Designing an antibody Fv against the RNA-binding protein KhpA

The surface that this antibody covers on KhpA, an RNA-binding protein from Eubacteriales, is built from helices, a loop and a stretch of strand. The helices offer nonpolar side chains alongside positively charged ones, the loop presents a lysine, a glutamine and a glycine, and the strand mixes nonpolar and acidic residues.

The target sequence, which may be one domain of the protein: MKELVEVIARSLVDNPSEVSVNELQGEQSIILELKVAPEDMGKVIGKQGRIAKAIRTVVKAAAIKDDKKVVVEIIDVKS

The starting design: VH: QVQLQQSGPRLVRPSQTLSLTCAISGDSISKADRFWSWIRQSPSRGLEWLGRTNVYPGGKDDYAVSVKSRITVNPDTSRNQFTLQLNSVTPEDTALYYCARAGGPDPSPANTLAYWGQGTLVTVSS VL: QSALTQPASVSGSPGQSITISCTGTSSDIGGYDDVSWYQQHPDKAPKVLLYEVSERPSGVSSRFSGSKSGNTASLTISGLQAEDQADYHCSSAADDDELVFGGGTKLTVL

Co-folded model of the target and the binder:
Amino acid sequence: MKELVEVIARSLVDNPSEVSVNELQGEQSIILELKVAPEDMGKVIGKQGRIAKAIRTVVKAAAIKDDKKVVVEIIDVKS
Amino acid sequence: QVQLQQSGPRLVRPSQTLSLTCAISGDSISKADRFWSWIRQSPSRGLEWLGRTNVYPGGKDDYAVSVKSRITVNPDTSRNQFTLQLNSVTPEDTALYYCARAGGPDPSPANTLAYWGQGTLVTVSS
Amino acid sequence: QSALTQPASVSGSPGQSITISCTGTSSDIGGYDDVSWYQQHPDKAPKVLLYEVSERPSGVSSRFSGSKSGNTASLTISGLQAEDQADYHCSSAADDDELVFGGGTKLTVL
Repeated sequence: MKELVEVIARSLVDNPSEVSVNELQGEQSIILELKVAPEDMGKVIGKQGRIAKAIRTVVKAAAIKDDKKVVVEIIDVKS
Repeated sequence: QVQLQQSGPRLVRPSQTLSLTCAISGDSISKADRFWSWIRQSPSRGLEWLGRTNVYPGGKDDYAVSVKSRITVNPDTSRNQFTLQLNSVTPEDTALYYCARAGGPDPSPANTLAYWGQGTLVTVSS
Repeated sequence: QSALTQPASVSGSPGQSITISCTGTSSDIGGYDDVSWYQQHPDKAPKVLLYEVSERPSGVSSRFSGSKSGNTASLTISGLQAEDQADYHCSSAADDDELVFGGGTKLTVL
């Protein structure tokens, strides 16, 4: 899952070297924290959140195949 | 669990600014891809979306054309809240005001209001 | 005046199916696949039932279904139950990055 998110995000952004995904264990799920350069936030979120929704849809489909619950959060690199 | 708690005055005089606050628990306003919205409801107009903000560098606020000249939605990341400011109110702005969240980790696009505050009835009258 | 048109009221008996329509234009329902439906009980905030025309959030009964054709979206409630008696609102993405609502429909379960 982590590598899937990294590949998708790197294909969308201008600064692929700034892309990272941190995996955390949540209460009932695995949390993937996607970090991108600040100037690339709009590229992974998209207008009205459409790109972020598409990323989550692909991850959800892959998580079902692996019998896992996975949540994607999009985090500002500076924070 | 995401909860939205509203506060603000219930009576505002014409020509003044209506200000309402929505405090967030169980989520963080500083996370990207959340869209923090205000909606109002009245018997004559039904539900009416007023505007939204999201908090990331270069993000843009969207406002309903009908209120665009008078409205601001402001995030406050230090207090984990956001506010509505509606200037130059008239009695036609009398309504039940709601805050809401769209977006986030569930597949919830910007136009799907999945979490709502409890509502604040605001009367604009002399 | 709401941007989207819904019937003011509909009624049905327990166990029946009913459909609530929501009609707009090419600038909203016809132009976007981003229609939501909300259930609102008296003195409560609206609760999302459907989004993106037909998607159900976790925890919403499969008795609620949605579709759209041209400029008209539809909410269908099958197997009506007494607790389904409420107001129902549709919304759609619209031009100029707006979100617009219908006028609401009061459902009575007889």

All structures and outcomes here are computed, so each result describes a predicted shift in binding that has not been measured.

HC and LC mark the antibody's heavy and light chains, and residues without either label belong to KhpA. Numbering runs sequentially along each chain and follows no antibody scheme. Each mutant is made from the running best and compared with it, beginning with the starting design.

1. What follows from changing HC aspartate 33 to glutamine, in CDR-H1? Prediction: The mutant comes out behind the starting design. HC Asp33 rests against the target's Ile45 and forms a salt bridge with Arg56, although it also lies near the like charge of Glu73. Glutamine only brushes Ile45, Arg56 and their neighbours. A neutral amide removes the repulsion from Glu73 but gives up the salt bridge, and the result suggests that the bridge and the close fit are worth more. Aspartate stays.

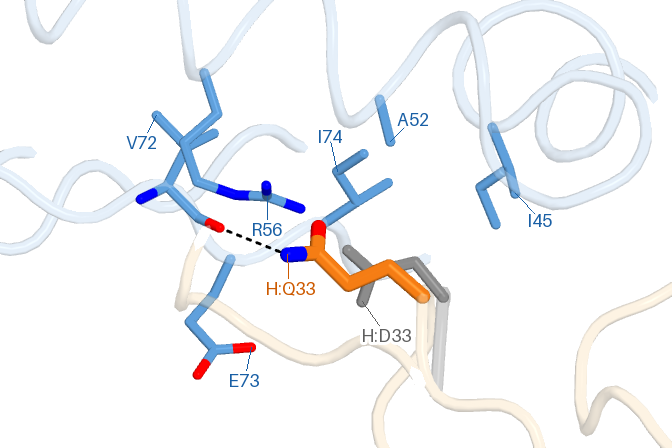
HC aspartate 33 to glutamine, with the old side chain in gray, the new one in orange and target residues, including Ile45, Arg56 and Glu73, in blue. Only one of the repeated predictions is pictured each time, with dashes for its possible hydrogen bonds; only those that persist from model to model count as bonds in the text.

2. How does the design respond to changing HC tyrosine 56 to glutamate, in CDR-H2? Prediction: It comes out behind. The tyrosine lies across Met41, Gly42 and Ile45, a nonpolar patch on a target helix. Glutamate keeps to Gly42 and hydrogen bonds to its backbone, but leaves Met41 and Ile45, while HC Pro57 loses touch with Pro38. The new hydrogen bond apparently cannot repay the loss of a broad ring on this patch, and the replacement is dropped.

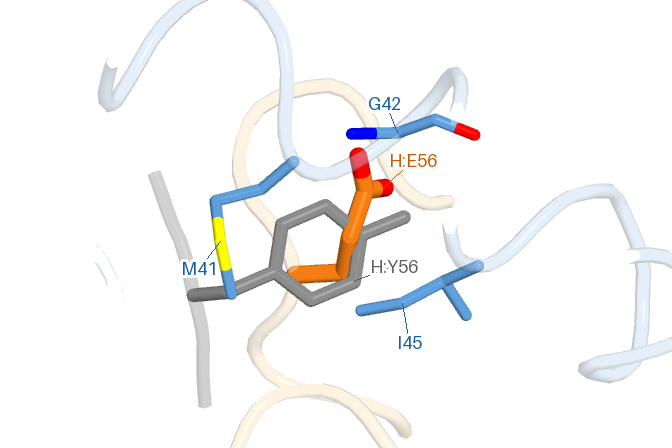
HC tyrosine 56 to glutamate, beside the target's Met41, Gly42 and Ile45.

3. What happens when HC phenylalanine 35 to isoleucine, in CDR-H1, is paired with LC glutamate 52 to tyrosine, in CDR-L2? Prediction: The pair falls behind the running best. HC Phe35 sits against Gln48 and Gly49 in the target's loop, whereas the shorter isoleucine finds no lasting contact. LC Tyr52 still leans on Lys53 but cannot form the glutamate's salt bridge. Elsewhere, HC Pro109 meets Lys53, while HC Pro57 leaves Pro38 and HC Pro105 leaves Glu73. Either replacement could explain the setback, and neither is kept.

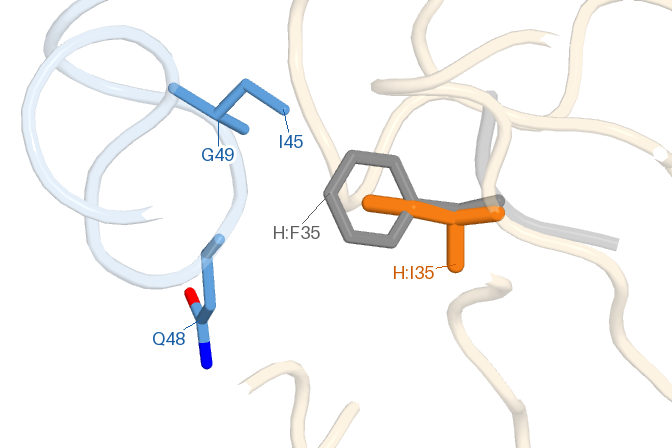
HC phenylalanine 35 to isoleucine, with the target's Ile45, Gln48 and Gly49.

4. What comes of changing HC tyrosine 56 to tryptophan? Prediction: This mutant comes out ahead. Tryptophan lies on Met41 and Ile45, as tyrosine does, though it no longer rests on Gly42. It gains no new partner, so the contacts alone do not explain the improvement. One plausible reading is that the larger indole ring covers these nonpolar side chains more fully, which also fits the poorer showing of glutamate. The design with HC Trp56 becomes the running best.

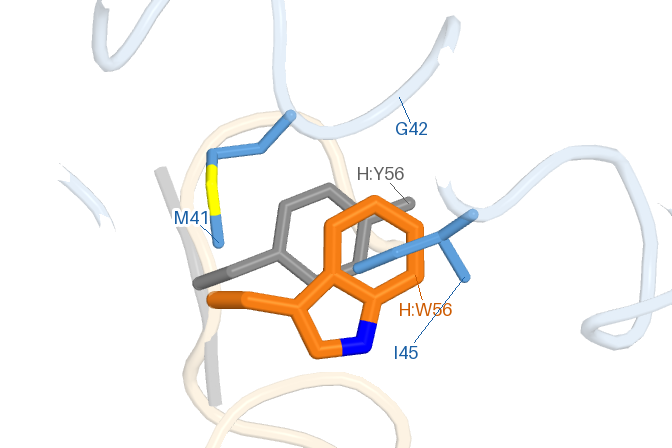
HC tyrosine 56 to tryptophan, beside the target's Met41, Gly42 and Ile45.

5. Where does changing HC arginine 34 to histidine, in CDR-H1, leave the design? Prediction: It comes out far behind. HC Arg34 forms a salt bridge with Glu73 on the target's strand, despite sitting near the positive Arg56. Histidine, shorter and mostly uncharged, makes no consistent contact with the target. A hydrogen bond appears between LC Asp97 and Gln48, and HC Asp33 is no longer close to Glu73, but these changes seem small beside the missing salt bridge. Arginine is retained.

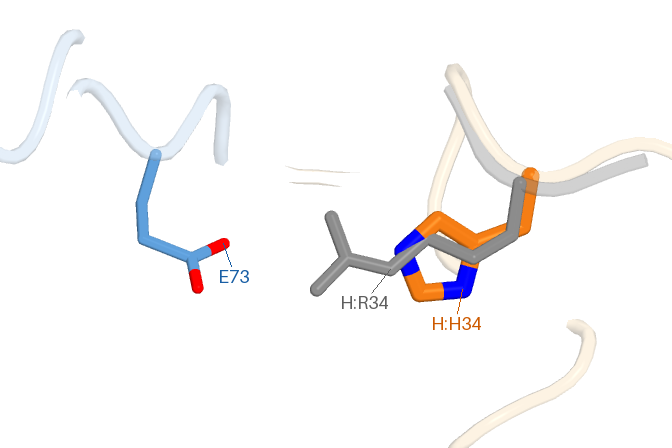
HC arginine 34 to histidine, shown with the target's Glu73.

6. What is the effect of HC proline 109 to isoleucine, in CDR-H3, together with LC aspartate 34 to glycine, in CDR-L1? Prediction: The combination moves ahead of the running best. The proline only grazes Gln48, while isoleucine settles against Arg50 and Lys53, whose long carbon chains can support nonpolar packing despite their charged tips. Glycine gives up the salt bridge from LC Asp34 to Arg50, and LC Asp97 gains a hydrogen bond to Gln48. The new packing may outweigh the lost bridge, but the effects cannot be separated. Both replacements are carried forward.

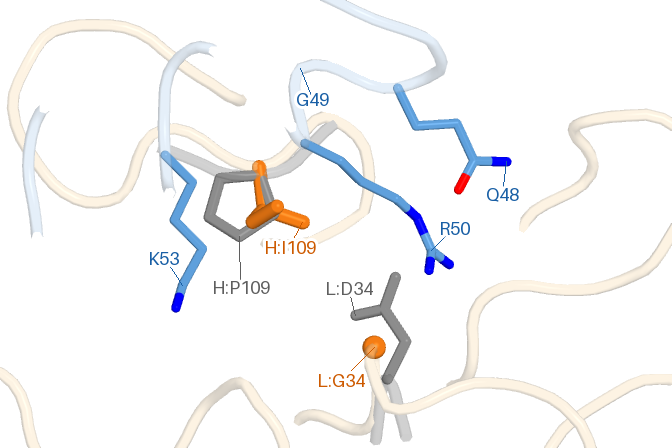
HC proline 109 to isoleucine and LC aspartate 34 to glycine, with the target's Gln48, Gly49, Arg50 and Lys53.

7. How does HC proline 57 to tyrosine, in CDR-H2, fare alongside LC aspartate 97 to serine, in CDR-L3? Prediction: The mutant lands far behind. Tyrosine loses the proline's contact with Pro38 and merely skims Gly42 and Lys47. Serine keeps neither the aspartate's salt bridge to Lys47 nor its hydrogen bond to Gln48. The changes spread: HC Phe35 leaves the target's loop and HC Trp56 leaves Ile45, while HC Lys31 pairs with Glu73 and HC Ala32 meets Met41 and Ile74. This suggests a shift to a less favourable seating, which either replacement might cause. Both are discarded.

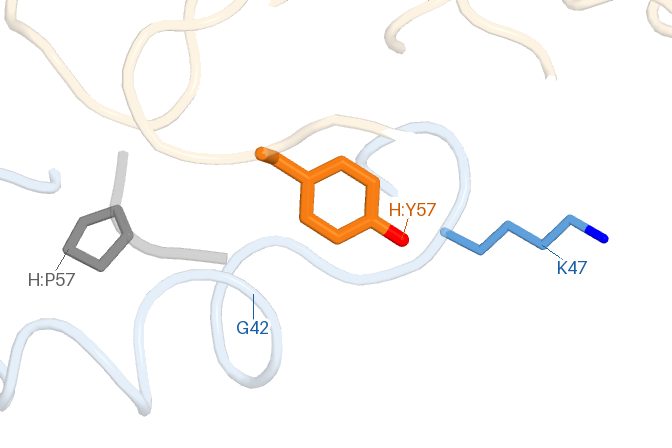
HC proline 57 to tyrosine near the target's Gly42 and Lys47, with the previous binder overlaid on the new pose.

8. What results from HC aspartate 33 to valine plus HC proline 105 to leucine, the latter in CDR-H3? Prediction: Together they come out far behind. Valine fits against Ile45, Ala52, Arg56 and Ile74, and leucine adds Glu73 to the proline's contact with Val71. Other contacts appear too, including a hydrogen bond from the backbone of HC Asp106 to Arg56. However, the salt bridge to Arg56 is gone, and HC Ser108 loses its hold on Lys53 and Arg56. Wider packing seems a poor substitute for those interactions, though removing a rigid proline may also matter. The running best stands.

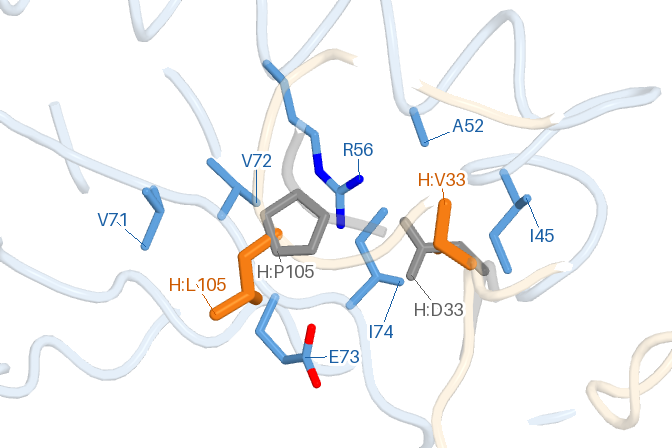
HC aspartate 33 to valine and HC proline 105 to leucine, among target residues including Ile45, Arg56, Val71 and Glu73.

9. What do HC serine 108 to threonine and HC asparagine 111 to glutamine do in CDR-H3? Prediction: They put the design behind. HC Ser108 nestles against Lys53 and Arg56 and hydrogen bonds to the latter, whereas threonine has only a glancing contact with Lys53. Glutamine preserves the asparagine's hydrogen bond to Gln48 and adds packing there, and HC Lys31 gains a salt bridge to Glu73. The visible losses are at HC position 108, where a branched side chain may fit poorly, but that replacement is not tested alone. Neither is adopted.

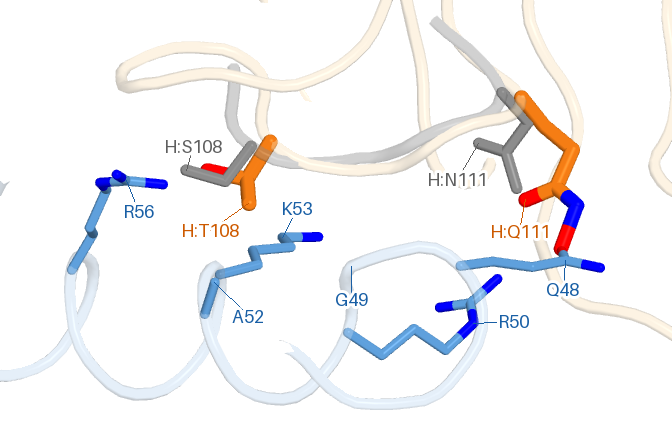
HC serine 108 to threonine and HC asparagine 111 to glutamine, with target residues including Gln48, Lys53 and Arg56.

10. How does a mutant combining HC serine 108 to proline with HC isoleucine 109 to asparagine compare? Prediction: It finishes far behind the running best. Proline still touches Lys53 but has no hydroxyl to offer Arg56. Asparagine gives up the isoleucine's packing against Arg50 and Lys53 and hardly reaches Gln48. New contacts from HC Ala32 to Ile74 and from HC Pro105 to Arg56 apparently do not compensate for loosening this part of CDR-H3 from the helix. Serine and isoleucine remain.

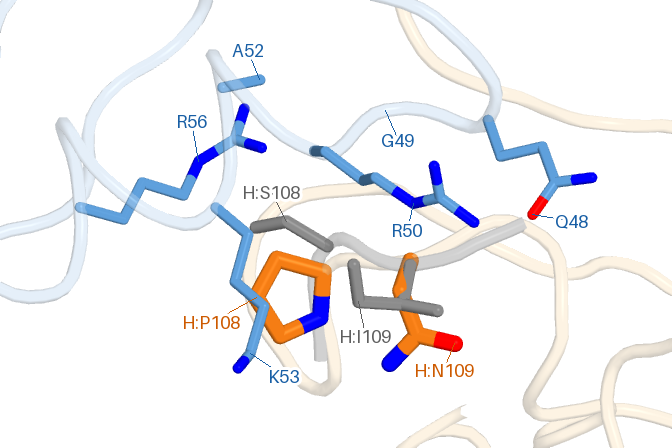
HC serine 108 to proline and HC isoleucine 109 to asparagine, with target residues including Gln48, Arg50, Lys53 and Arg56.

11. What happens on changing HC aspartate 33 to arginine? Prediction: The mutant comes out far behind. It cannot be placed reliably on the target, so its contacts are unknown. The aspartate pairs with Arg56, and a long, positive side chain in its place would be expected to repel that residue and perhaps crowd Ile45. Taken with the glutamine and valine mutants, this points to a preference for negative charge here, and aspartate stays.

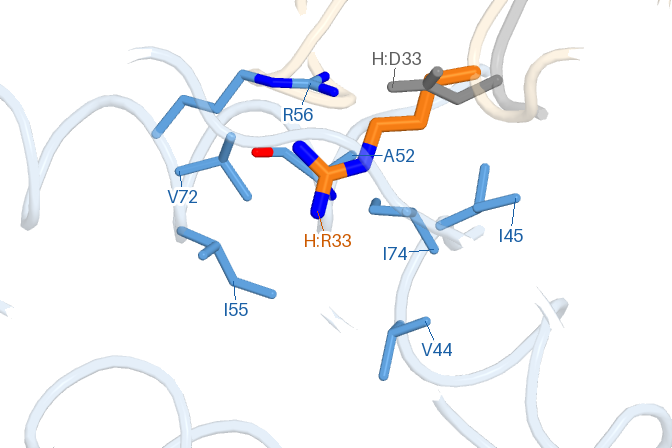
HC aspartate 33 to arginine, with the mutant superimposed on the earlier design's pose near target residues including Ile45, Ala52 and Arg56.

12. What follows from changing LC alanine 93 to serine, in CDR-L3? Prediction: The mutant comes out about level with the running best. Alanine and serine both lie at the fringe of Gln48, and the added hydroxyl picks up no partner on the target. A small change at such a lightly engaged position probably has little to gain or lose. Alanine is kept.

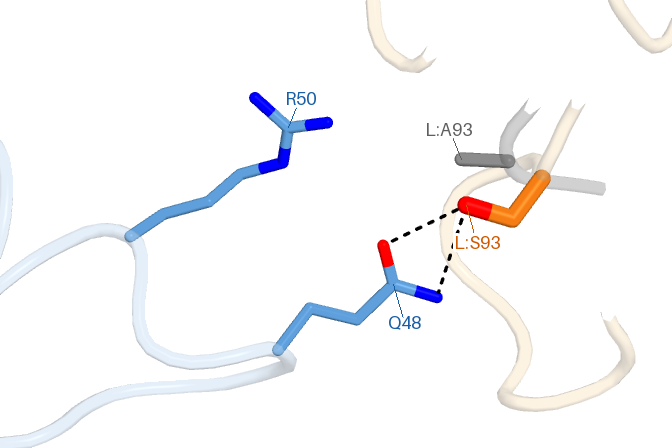
LC alanine 93 to serine, shown with the target's Gln48 and Arg50.

13. Where does the design stand after changing HC glycine 104 to glutamate, in CDR-H3? Prediction: It drops far behind. The glycine's backbone hydrogen bonds to Arg56. Glutamate might seem a natural partner for that arginine, yet it holds no stable contact with the target. HC Pro105 also comes away from Val71, and HC Ile109 from Arg50. Glycine allows backbone shapes that other residues resist, so the replacement probably distorts the antibody loop. It is not carried forward.

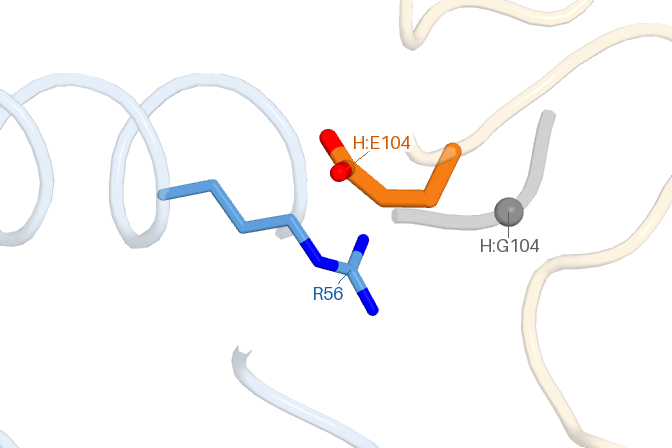
HC glycine 104 to glutamate, shown with the target's Arg56.

14. What is the effect of changing HC alanine 110 to threonine, also in CDR-H3? Prediction: This replacement comes out behind by a wide margin. Alanine sits against Gln48, and their backbones share a hydrogen bond. Threonine still touches Gln48 and bonds to its backbone, but the backbone-to-backbone pairing is no longer seen, and LC Glu52 stops leaning on Lys53. These modest changes only partly explain so large a setback. The branched side chain may be too bulky for this close approach, and alanine stays.

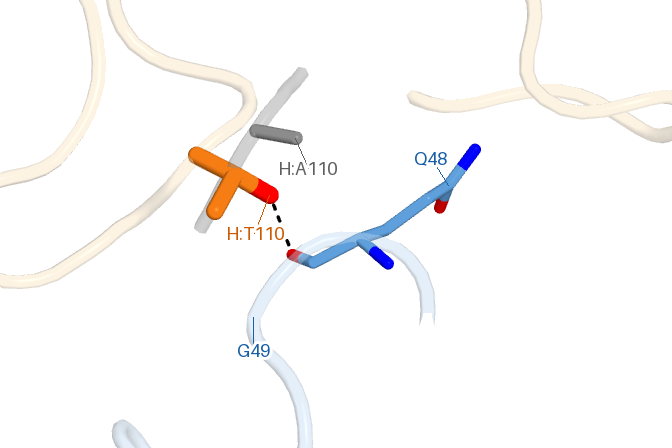
HC alanine 110 to threonine, beside the target's Gln48 and Gly49.

15. What comes of HC phenylalanine 35 to tyrosine together with HC isoleucine 109 to methionine? Prediction: The pair comes out ahead. Tyrosine exchanges the phenylalanine's packing against Gln48 and Gly49 for a hydrogen bond to the backbone of Gly49. Methionine lies along Arg50 and Lys53, as isoleucine does, while LC Asp97 loses its hydrogen bond to Gln48. The gain could come from the added hydroxyl, from a better fit of the flexible methionine, or from both. Both replacements enter the running best.

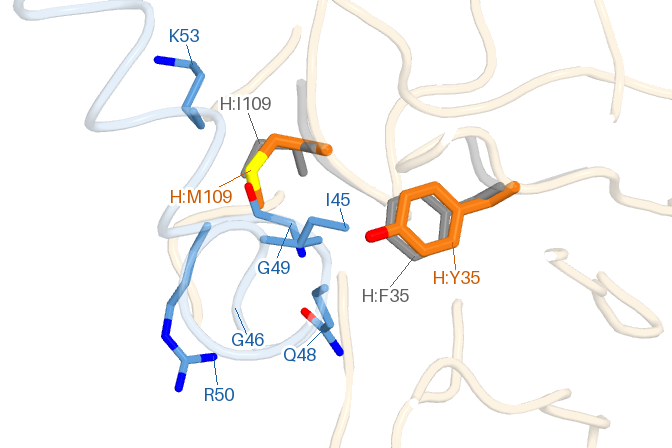
HC isoleucine 109 to methionine and HC phenylalanine 35 to tyrosine, with target residues including Gln48, Gly49, Arg50 and Lys53.

16. How does the design respond to HC tyrosine 35 to glutamine with HC tryptophan 56 to methionine? Prediction: It comes out far behind. No dependable arrangement on the target emerges, so the new side chains cannot be assigned contacts. In the running best, HC Tyr35 bonds to Gly49 and HC Trp56 covers Met41 and Ile45. Trading both rings for flexible chains may remove the shape that seats the antibody, though the share of each is unknown. Neither replacement is kept.

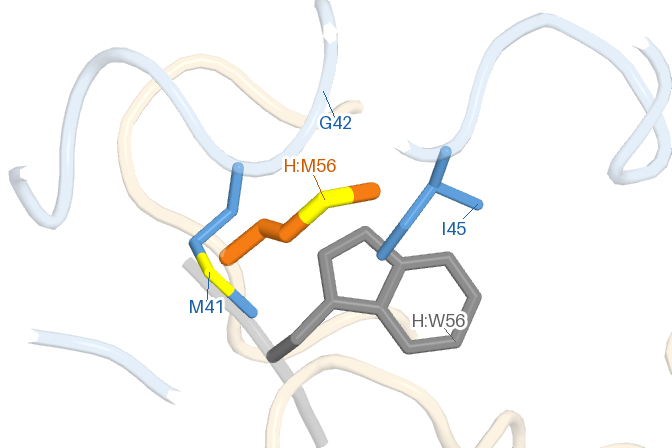
HC tryptophan 56 to methionine, with the target's Met41, Gly42 and Ile45.

The overall best is mutant 15, which comes out far ahead of the starting design in the prediction and has a confidently modelled interface. Relative to the start, it carries HC phenylalanine 35 to tyrosine, HC tyrosine 56 to tryptophan, HC proline 109 to methionine and LC aspartate 34 to glycine.

The final design: VH: QVQLQQSGPRLVRPSQTLSLTCAISGDSISKADRYWSWIRQSPSRGLEWLGRTNVWPGGKDDYAVSVKSRITVNPDTSRNQFTLQLNSVTPEDTALYYCARAGGPDPSMANTLAYWGQGTLVTVSS VL: QSALTQPASVSGSPGQSITISCTGTSSDIGGYDGVSWYQQHPDKAPKVLLYEVSERPSGVSSRFSGSKSGNTASLTISGLQAEDQADYHCSSAADDDELVFGGGTKLTVL

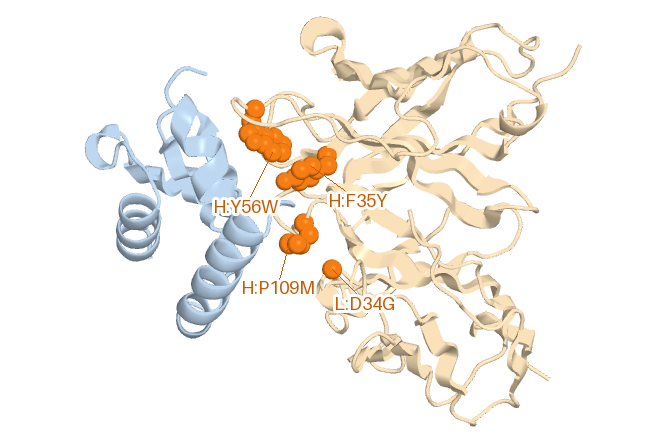
The whole final complex, with KhpA in pale blue, the antibody in pale orange and the side chains that differ from the start as orange spheres.

On this face of KhpA, the predictions favor an interface carried mainly by the heavy chain. They favor matched charges in CDR-H1, with HC Asp33 facing Arg56 and HC Arg34 facing Glu73, even though each also lies near a like charge. Over Met41 and Ile45, they favor a large aromatic side chain at HC position 56, where tryptophan is the best of those tried, with HC Pro57 beside it on Pro38.

On the less direct evidence of paired replacements, they favor a ring that can hydrogen bond to Gly49 at HC position 35, a sizeable nonpolar side chain along Arg50 and Lys53 at HC position 109, and a serine reaching Arg56 at HC position 108. The light chain plays a supporting part in the final model, with LC Glu52 resting on Lys53 and LC Glu55 forming a salt bridge to it.

For predicted binding, the changes to avoid are removing or reversing the charges at HC positions 33 and 34, giving up the rings at HC positions 35 and 56, and enlarging HC Gly104 or HC Ala110. Where the antibody's own backbone bonds to the target, the predictions favor keeping the residue small.